Nanobody design against a Chloroflexota oxidoreductase

The target was a PPOX class F420-dependent oxidoreductase from Chloroflexota.

Target sequence: MPLPLPEAARALLNKPAAHALVVTTNKDGSPHATLVWVEERDGAVTFNTATGRRKWFNMRRNPHILVSVQDPDAPRTYAVFEGDAVMSEEGANDQINRLSKKYTGRESYGGFNDRERRVSVRLDLSRITGMGPWIVK

Starting nanobody, numbered sequentially along the chain: QVQLVESGGALVQPGGSLRLSCAASGFTISNAVVRWYRQAPGKEREWVAGMAGFFPHRSYEDSVKGRFTISRDDARNTVYLQMNSLKPEDTAVYYCNVVRRGEYWGQGTQVTVSS

A model of the two together, with the target as the first chain:
Amino acid sequence: MPLPLPEAARALLNKPAAHALVVTTNKDGSPHATLVWVEERDGAVTFNTATGRRKWFNMRRNPHILVSVQDPDAPRTYAVFEGDAVMSEEGANDQINRLSKKYTGRESYGGFNDRERRVSVRLDLSRITGMGPWIVK
Amino acid sequence: QVQLVESGGALVQPGGSLRLSCAASGFTISNAVVRWYRQAPGKEREWVAGMAGFFPHRSYEDSVKGRFTISRDDARNTVYLQMNSLKPEDTAVYYCNVVRRGEYWGQGTQVTVSS
Repeated sequence: MPLPLPEAARALLNKPAAHALVVTTNKDGSPHATLVWVEERDGAVTFNTATGRRKWFNMRRNPHILVSVQDPDAPRTYAVFEGDAVMSEEGANDQINRLSKKYTGRESYGGFNDRERRVSVRLDLSRITGMGPWIVK
Repeated sequence: QVQLVESGGALVQPGGSLRLSCAASGFTISNAVVRWYRQAPGKEREWVAGMAGFFPHRSYEDSVKGRFTISRDDARNTVYLQMNSLKPEDTAVYYCNVVRRGEYWGQGTQVTVSS
């Protein structure tokens, strides 16, 4: 069963300018890191990507990922969420619209196109590391 | 306390340009979501442009895309809106908006585009 998300971690994820980096694994085992817009949804770490992106292929092959989130109000404080990515296209357009509003103010995401489909990613949390109140002793 | 002060609004002819400024005090804008809104007489306030802290992406409302540019100067703790190729329908009060630990608004600056 996935670990529950601590309240302090939920608060971090819901900060307007939360700085998130997703680390996935390339076919050759090397790491791939990209910035993402992030939110807490239904007690889980979630973010959005699209079909055909490097991280999408990487997560299809190996769903074990890290999502690193730095506290924008306390830069020495950060959480690293580790677990398995669960990808779904269902609700993904609604999610990227919410993230667009959160991070830019734009109600509708401006990057929709016919060559790719949006993908919502939920993290089945197995471990939290880093520094801050989300670390359980 | 967070304070936002807009300036640069003026009367200009169609096709003209203006640069709006929003000076912030009480916090550092580099860690915030910064936006521009506008409100024409008798209309609802509408979103114009936005950017978030460390992210390089800048977003624009469709009718201003290619004409307006949001930017910021971290050393001056100031957000800008460069407005080119102005049209009469751009006439509005322009508001700076900042979201960090709360949501804050400036007082607005009037832009009037008229021949």

All structures and binding outcomes here were predicted, and none was measured.

The first variant was A52D/F54L, in CDR2, where Ala52 lay against target Tyr103 and Phe54 against target His19. In terms of predicted binding, it was an improvement, and it became the parent. Asp52 kept the Tyr103 contact and hydrogen-bonded to target His19 and Trp37, while Leu54 still met His19. A carboxylate suits those ring NH donors and probably helped, though neither mutation was tested alone.

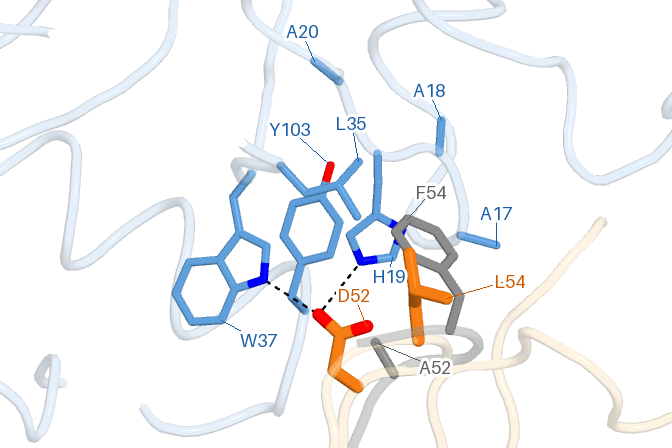
A52D/F54L near target His19, Trp37 and Tyr103, with old side chains gray, new ones orange and target residues blue. Each close-up shows one of several predicted models, with close polar atoms joined by dashes; the text follows the consensus of the predictions, so the two can differ.

G50Q/D52S changed Gly50, which grazed target Thr104, and the hydrogen-bonding Asp52. With these mutations, the modelled binder appeared to bind far less tightly. No reliable pose emerged, so contacts could not explain the result. Losing the carboxylate or burying a polar glutamine may have contributed.

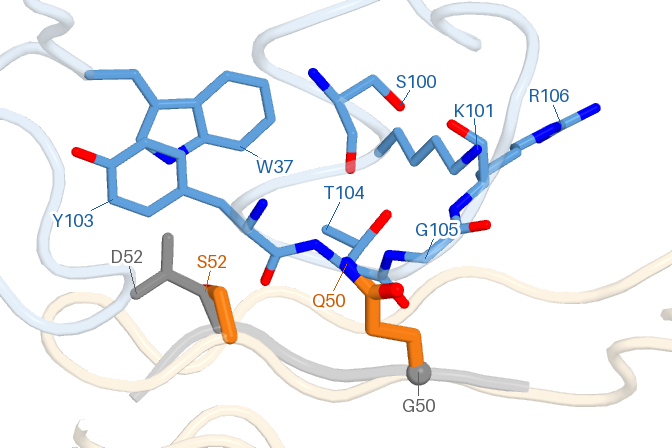
G50Q/D52S overlaid on the parent's pose, near target Trp37, Tyr103 and Thr104.

D52Y/V99I replaced the same aspartate along with CDR3 Val99, which rested on target Pro16. The pair made for a far worse predicted binder. It could not be placed with confidence, possibly because tyrosine was too large for the space that alanine and aspartate had occupied.

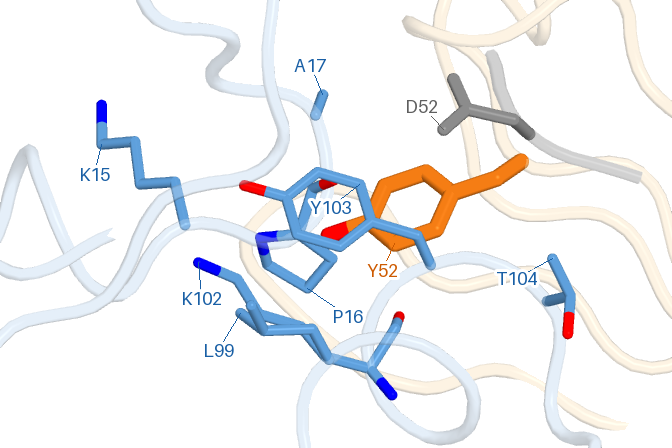
D52Y overlaid on the parent's pose, near target Pro16, Lys102 and Tyr103.

D52W/V99Y put aromatic rings at those two positions, facing target Tyr103 and Pro16. This variant was expected to bind far more weakly than the parent. It also lacked a dependable pose, and crowding at either position was plausible.

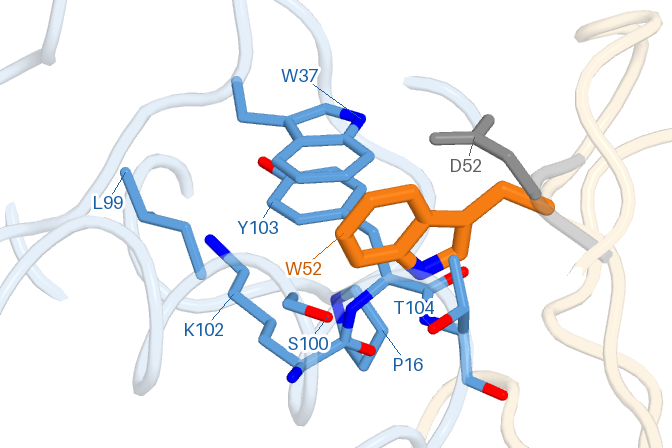
D52W overlaid on the parent's pose, near target Pro16, Trp37 and Tyr103.

V33I/F55L/R101S spanned all three CDRs. Val33 touched target Pro16 and Tyr103, Phe55 covered target His19, Leu35, Val36 and Trp37, and Arg101 formed a salt bridge with target Asp73. Given these mutations, predicted binding improved, and the variant became the parent. Ile33 and Leu55 kept the same partners, while Ser101 only brushed Asp73. Binder Arg100 also lost its bridge to Asp73, and a like-charge approach between binder Lys65 and target Arg106 disappeared. Better hydrophobic fit or less repulsion could account for the gain.

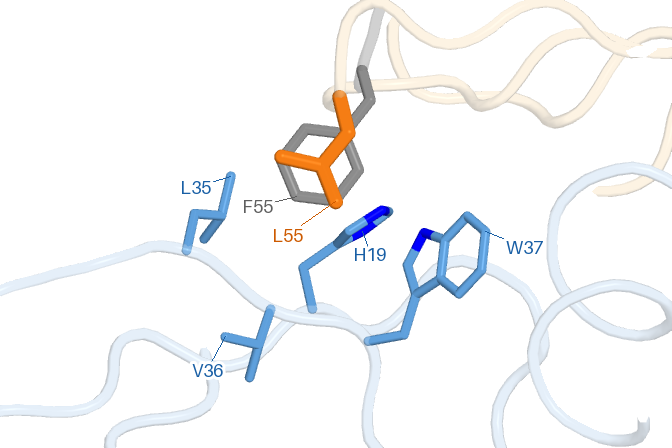
F55L beside target His19, Leu35, Val36 and Trp37.

G50D/V99T placed polar groups where Gly50 skimmed target Thr104 and Val99 met target Pro16. Computed against the parent, the outcome was strongly negative for binding. There was no trustworthy pose to inspect, but the cost of stripping water from either new group may have mattered.

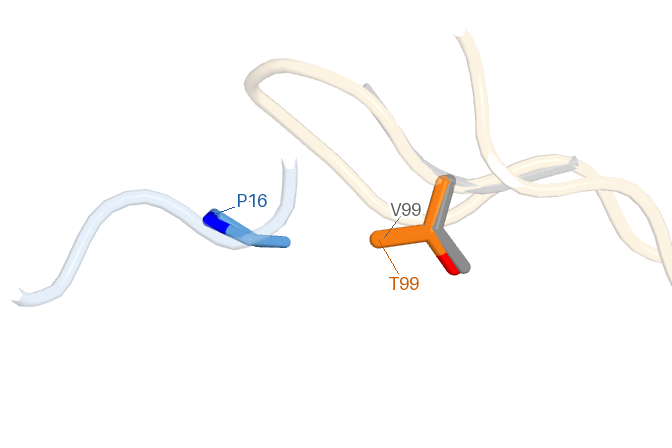
V99T overlaid on the parent's pose, beside target Pro16.

N31R/R35W/L54I altered Asn31, in faint contact with target Ala17, Arg35, against target Gly105, and Leu54, against target His19 and Leu35. For predicted binding, it was a large step backward. Arg31 found no stable partner, and Ile54 kept only His19. Trp35 lay against target Thr104 and Gly105 and hydrogen-bonded to the Thr104 backbone. Those contacts may not have made up for losing a flexible, charged arginine, but the cause was not isolated.

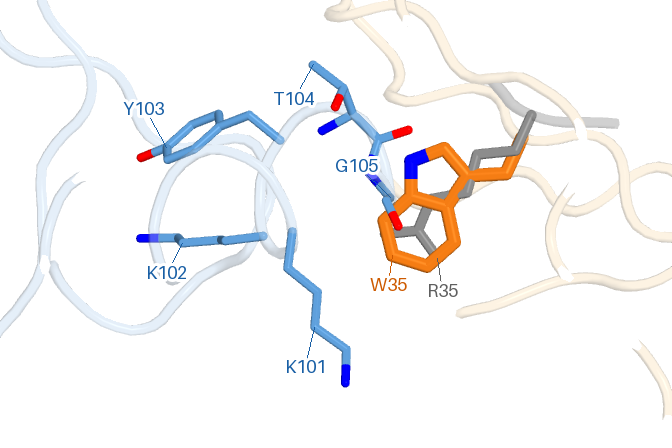
R35W beside target Lys102, Thr104 and Gly105.

H57V/S101R replaced His57, which leaned on target Trp37, and Ser101, at the edge of target Asp73. With this pair, the modelled binder appeared to bind about as tightly, and the parent was kept. Val57 still met Trp37, and Arg101 recovered its salt bridge and its hydrogen bond to the Asp73 backbone. That pairing seemed to add little, as is common when water competes for the charges.

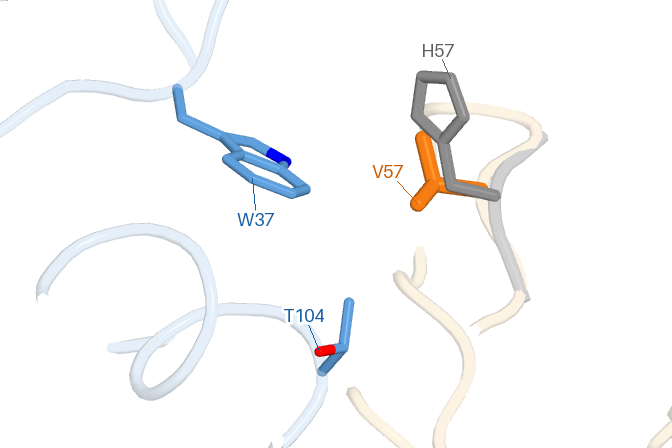
H57V near target Trp37 and Thr104.

In I29V/I33P/H57F, the original Ile29 had no lasting target contact, Ile33 touched target Pro16 and Tyr103, and His57 touched target Trp37. The mutations made for an essentially unchanged binder in the prediction and were not retained. Pro33 kept both partners and added target Ala17, Phe57 stayed on Trp37, and binder Arg100 regained its bridge to target Asp73. Both contact sites seemed to accept other nonpolar shapes.

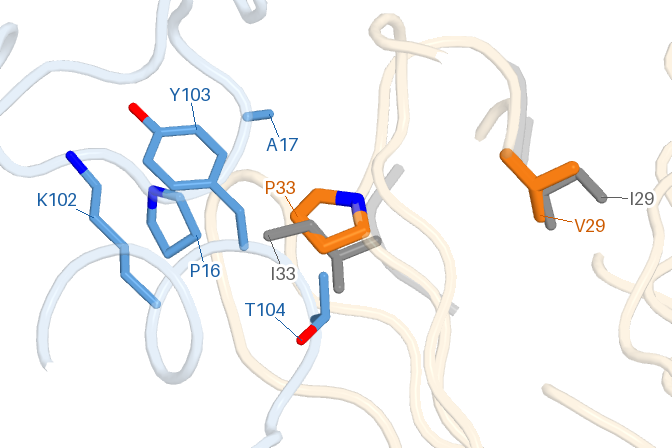
I29V/I33P with target Pro16, Ala17 and Tyr103.

N31T/V99A changed Asn31, which grazed target Ala17, and Val99, on target Pro16. This variant was expected to bind more tightly, and it became the parent. Thr31 lightly touched Ala17 and target Pro72, and Ala99 stayed on Pro16. Binder Ile33 and Arg100 now reached Ala17, the latter with a hydrogen bond between backbones, while binder Arg35 left target Gly105. The smaller alanine may have let CDR3 settle closer, although Thr31 could also have contributed.

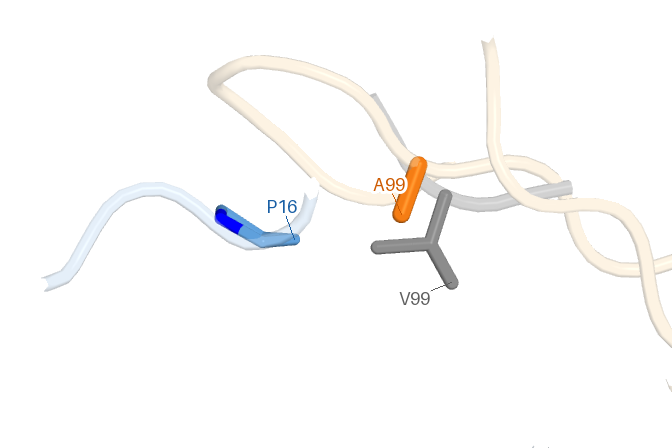
V99A beside target Pro16.

H57V/R100V/S101E changed His57, on target Trp37, and two CDR3 residues. Arg100 engaged target Ala17, Pro72 and Asp73, and Ser101 by now hydrogen-bonded to target Lys15 and Asp73. Given these mutations, predicted binding was about the same, and the parent stayed. Val57 held Trp37, and Val100 kept the backbone bond to Ala17 without the salt bridge. Glu101 touched Lys15 but sat near the like-charged Asp73. Binder Ile33 and Asp52 lost contact with target Pro16 and Tyr103, respectively. Tolerance of these losses suggested that the backbone here mattered more than its side chains.

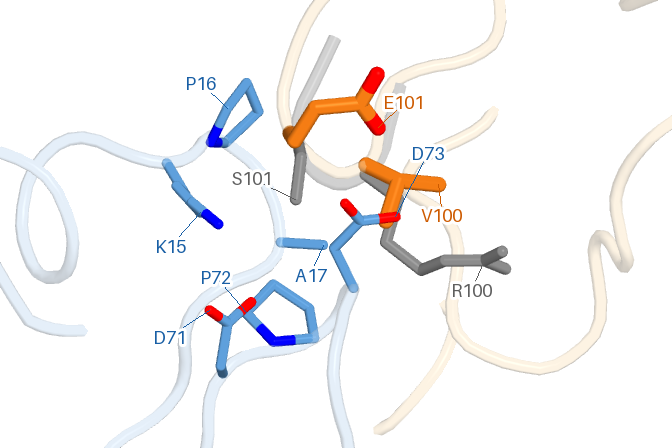
R100V/S101E near target Lys15, Ala17, Pro72 and Asp73.

T28S/I33V/G53V involved Thr28 and Gly53, neither in steady contact with the target, and Ile33, which touched target Pro16, Ala17 and Tyr103. The computed outcome was strongly negative for binding. Val33 lost Pro16, and Val53 only brushed target Ala17 and His19. Binder Arg35 left target Thr104, and binder Ser101 lost its bond to target Lys15. Since earlier parents had carried Val33, the likelier cause was a CDR2 shape that needed glycine.

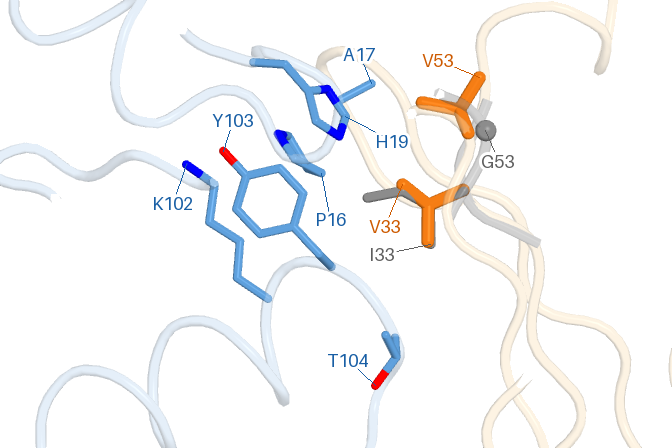
I33V/G53V near target Pro16, Ala17, His19 and Tyr103.

G50Y/L55S enlarged Gly50, next to target Thr104, and shortened Leu55, which covered target His19, Leu35, Val36 and Trp37. In predicted binding, it was a step backward. Tyr50 fitted against target Tyr103 and Thr104, but Ser55 held no steady contact, and binder Asp52 lost its bond to Trp37. Giving up the hydrophobic patch probably outweighed the new packing. Tyrosine's fit also argued against size alone explaining the earlier results at position 50.

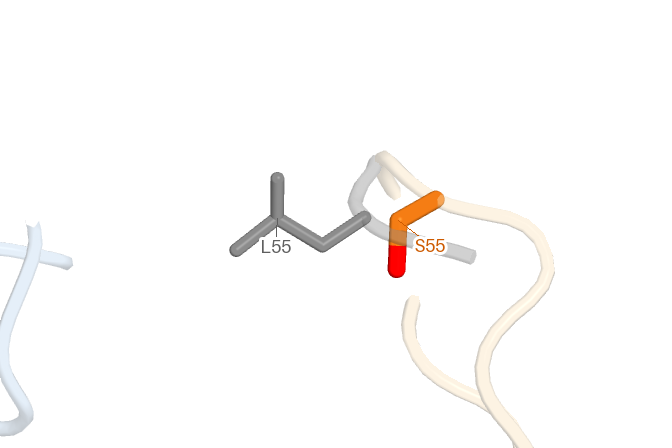
L55S with the parent overlaid on the variant's pose and no target residue near enough to draw.

L54F/L55F restored the starting phenylalanines where Leu54 touched target His19 and Leu55 covered the neighboring patch. With them, the modelled binder appeared to bind about as tightly, so the leucines stayed. Phe54 added target Leu35, Phe55 lost target Val36, and binder His57 left target Trp37. Either hydrophobic pair seemed adequate, which pointed indirectly to Asp52 as the source of the first gain.

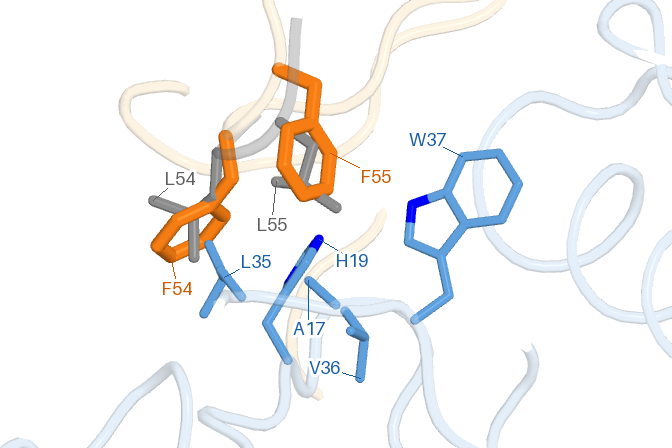
L54F/L55F beside target His19, Leu35, Val36 and Trp37.

T28S/H57F changed Thr28, which had no stable target partner, and His57, on target Trp37. It made for a much unchanged predicted binder and was not adopted. Ser28 remained unengaged, Phe57 kept Trp37, and binder Ile33 lost target Pro16. Position 57 again seemed to supply packing that did not depend on histidine.

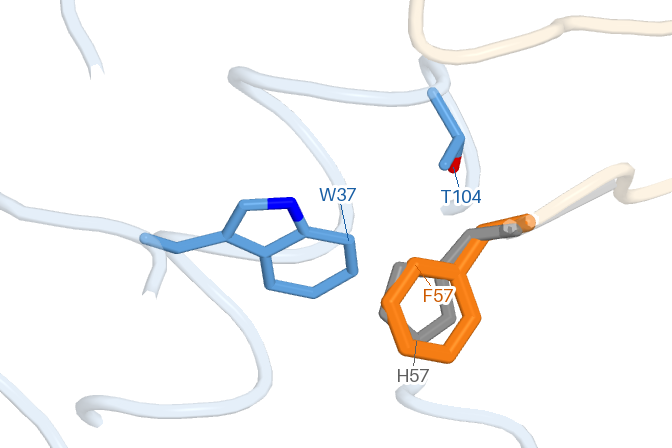
H57F near target Trp37 and Thr104.

The best design was the parent established by N31T/V99A, carrying N31T/V33I/A52D/F54L/F55L/V99A/R101S in all. It was predicted to bind far better than the start, through a confidently modelled interface.

Final sequence: QVQLVESGGALVQPGGSLRLSCAASGFTISTAIVRWYRQAPGKEREWVAGMDGLLPHRSYEDSVKGRFTISRDDARNTVYLQMNSLKPEDTAVYYCNVARSGEYWGQGTQVTVSS

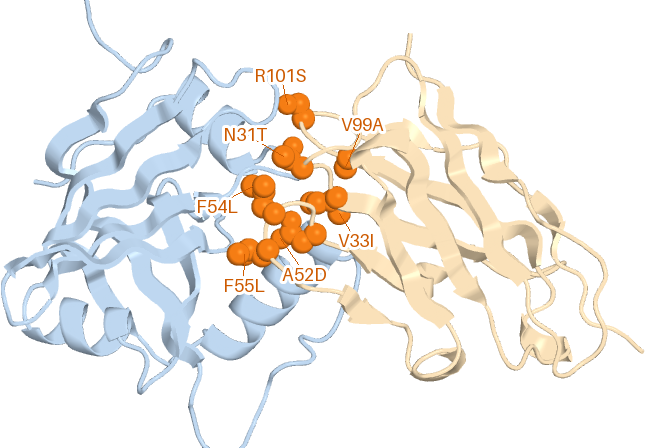
The final complex, with the target pale blue, the binder pale orange and side chains that differ from the start as orange spheres.

Overall, the predictions favored a binder with aspartate at 52 to hydrogen-bond to target His19 and Trp37, and leucine or phenylalanine at 54 and 55 to cover His19 and the adjoining strand. They favored a nonpolar residue such as isoleucine at 33, between target Pro16 and Tyr103, and a small Ala99, introduced with Thr31, with the CDR3 backbone bonded to target Ala17. Binder Arg35, Trp47 and Asp62 held the target stretch from Lys102 to Arg106, though Trp47 and Asp62 were never varied. Binder positions 57, 100 and 101 were permissive, and salt bridges to target Asp73 brought no evident gain. The changes to avoid, each seen only alongside other mutations, were replacing Asp52, Gly50 or Gly53, putting tryptophan at 35, and putting a small polar residue at 55.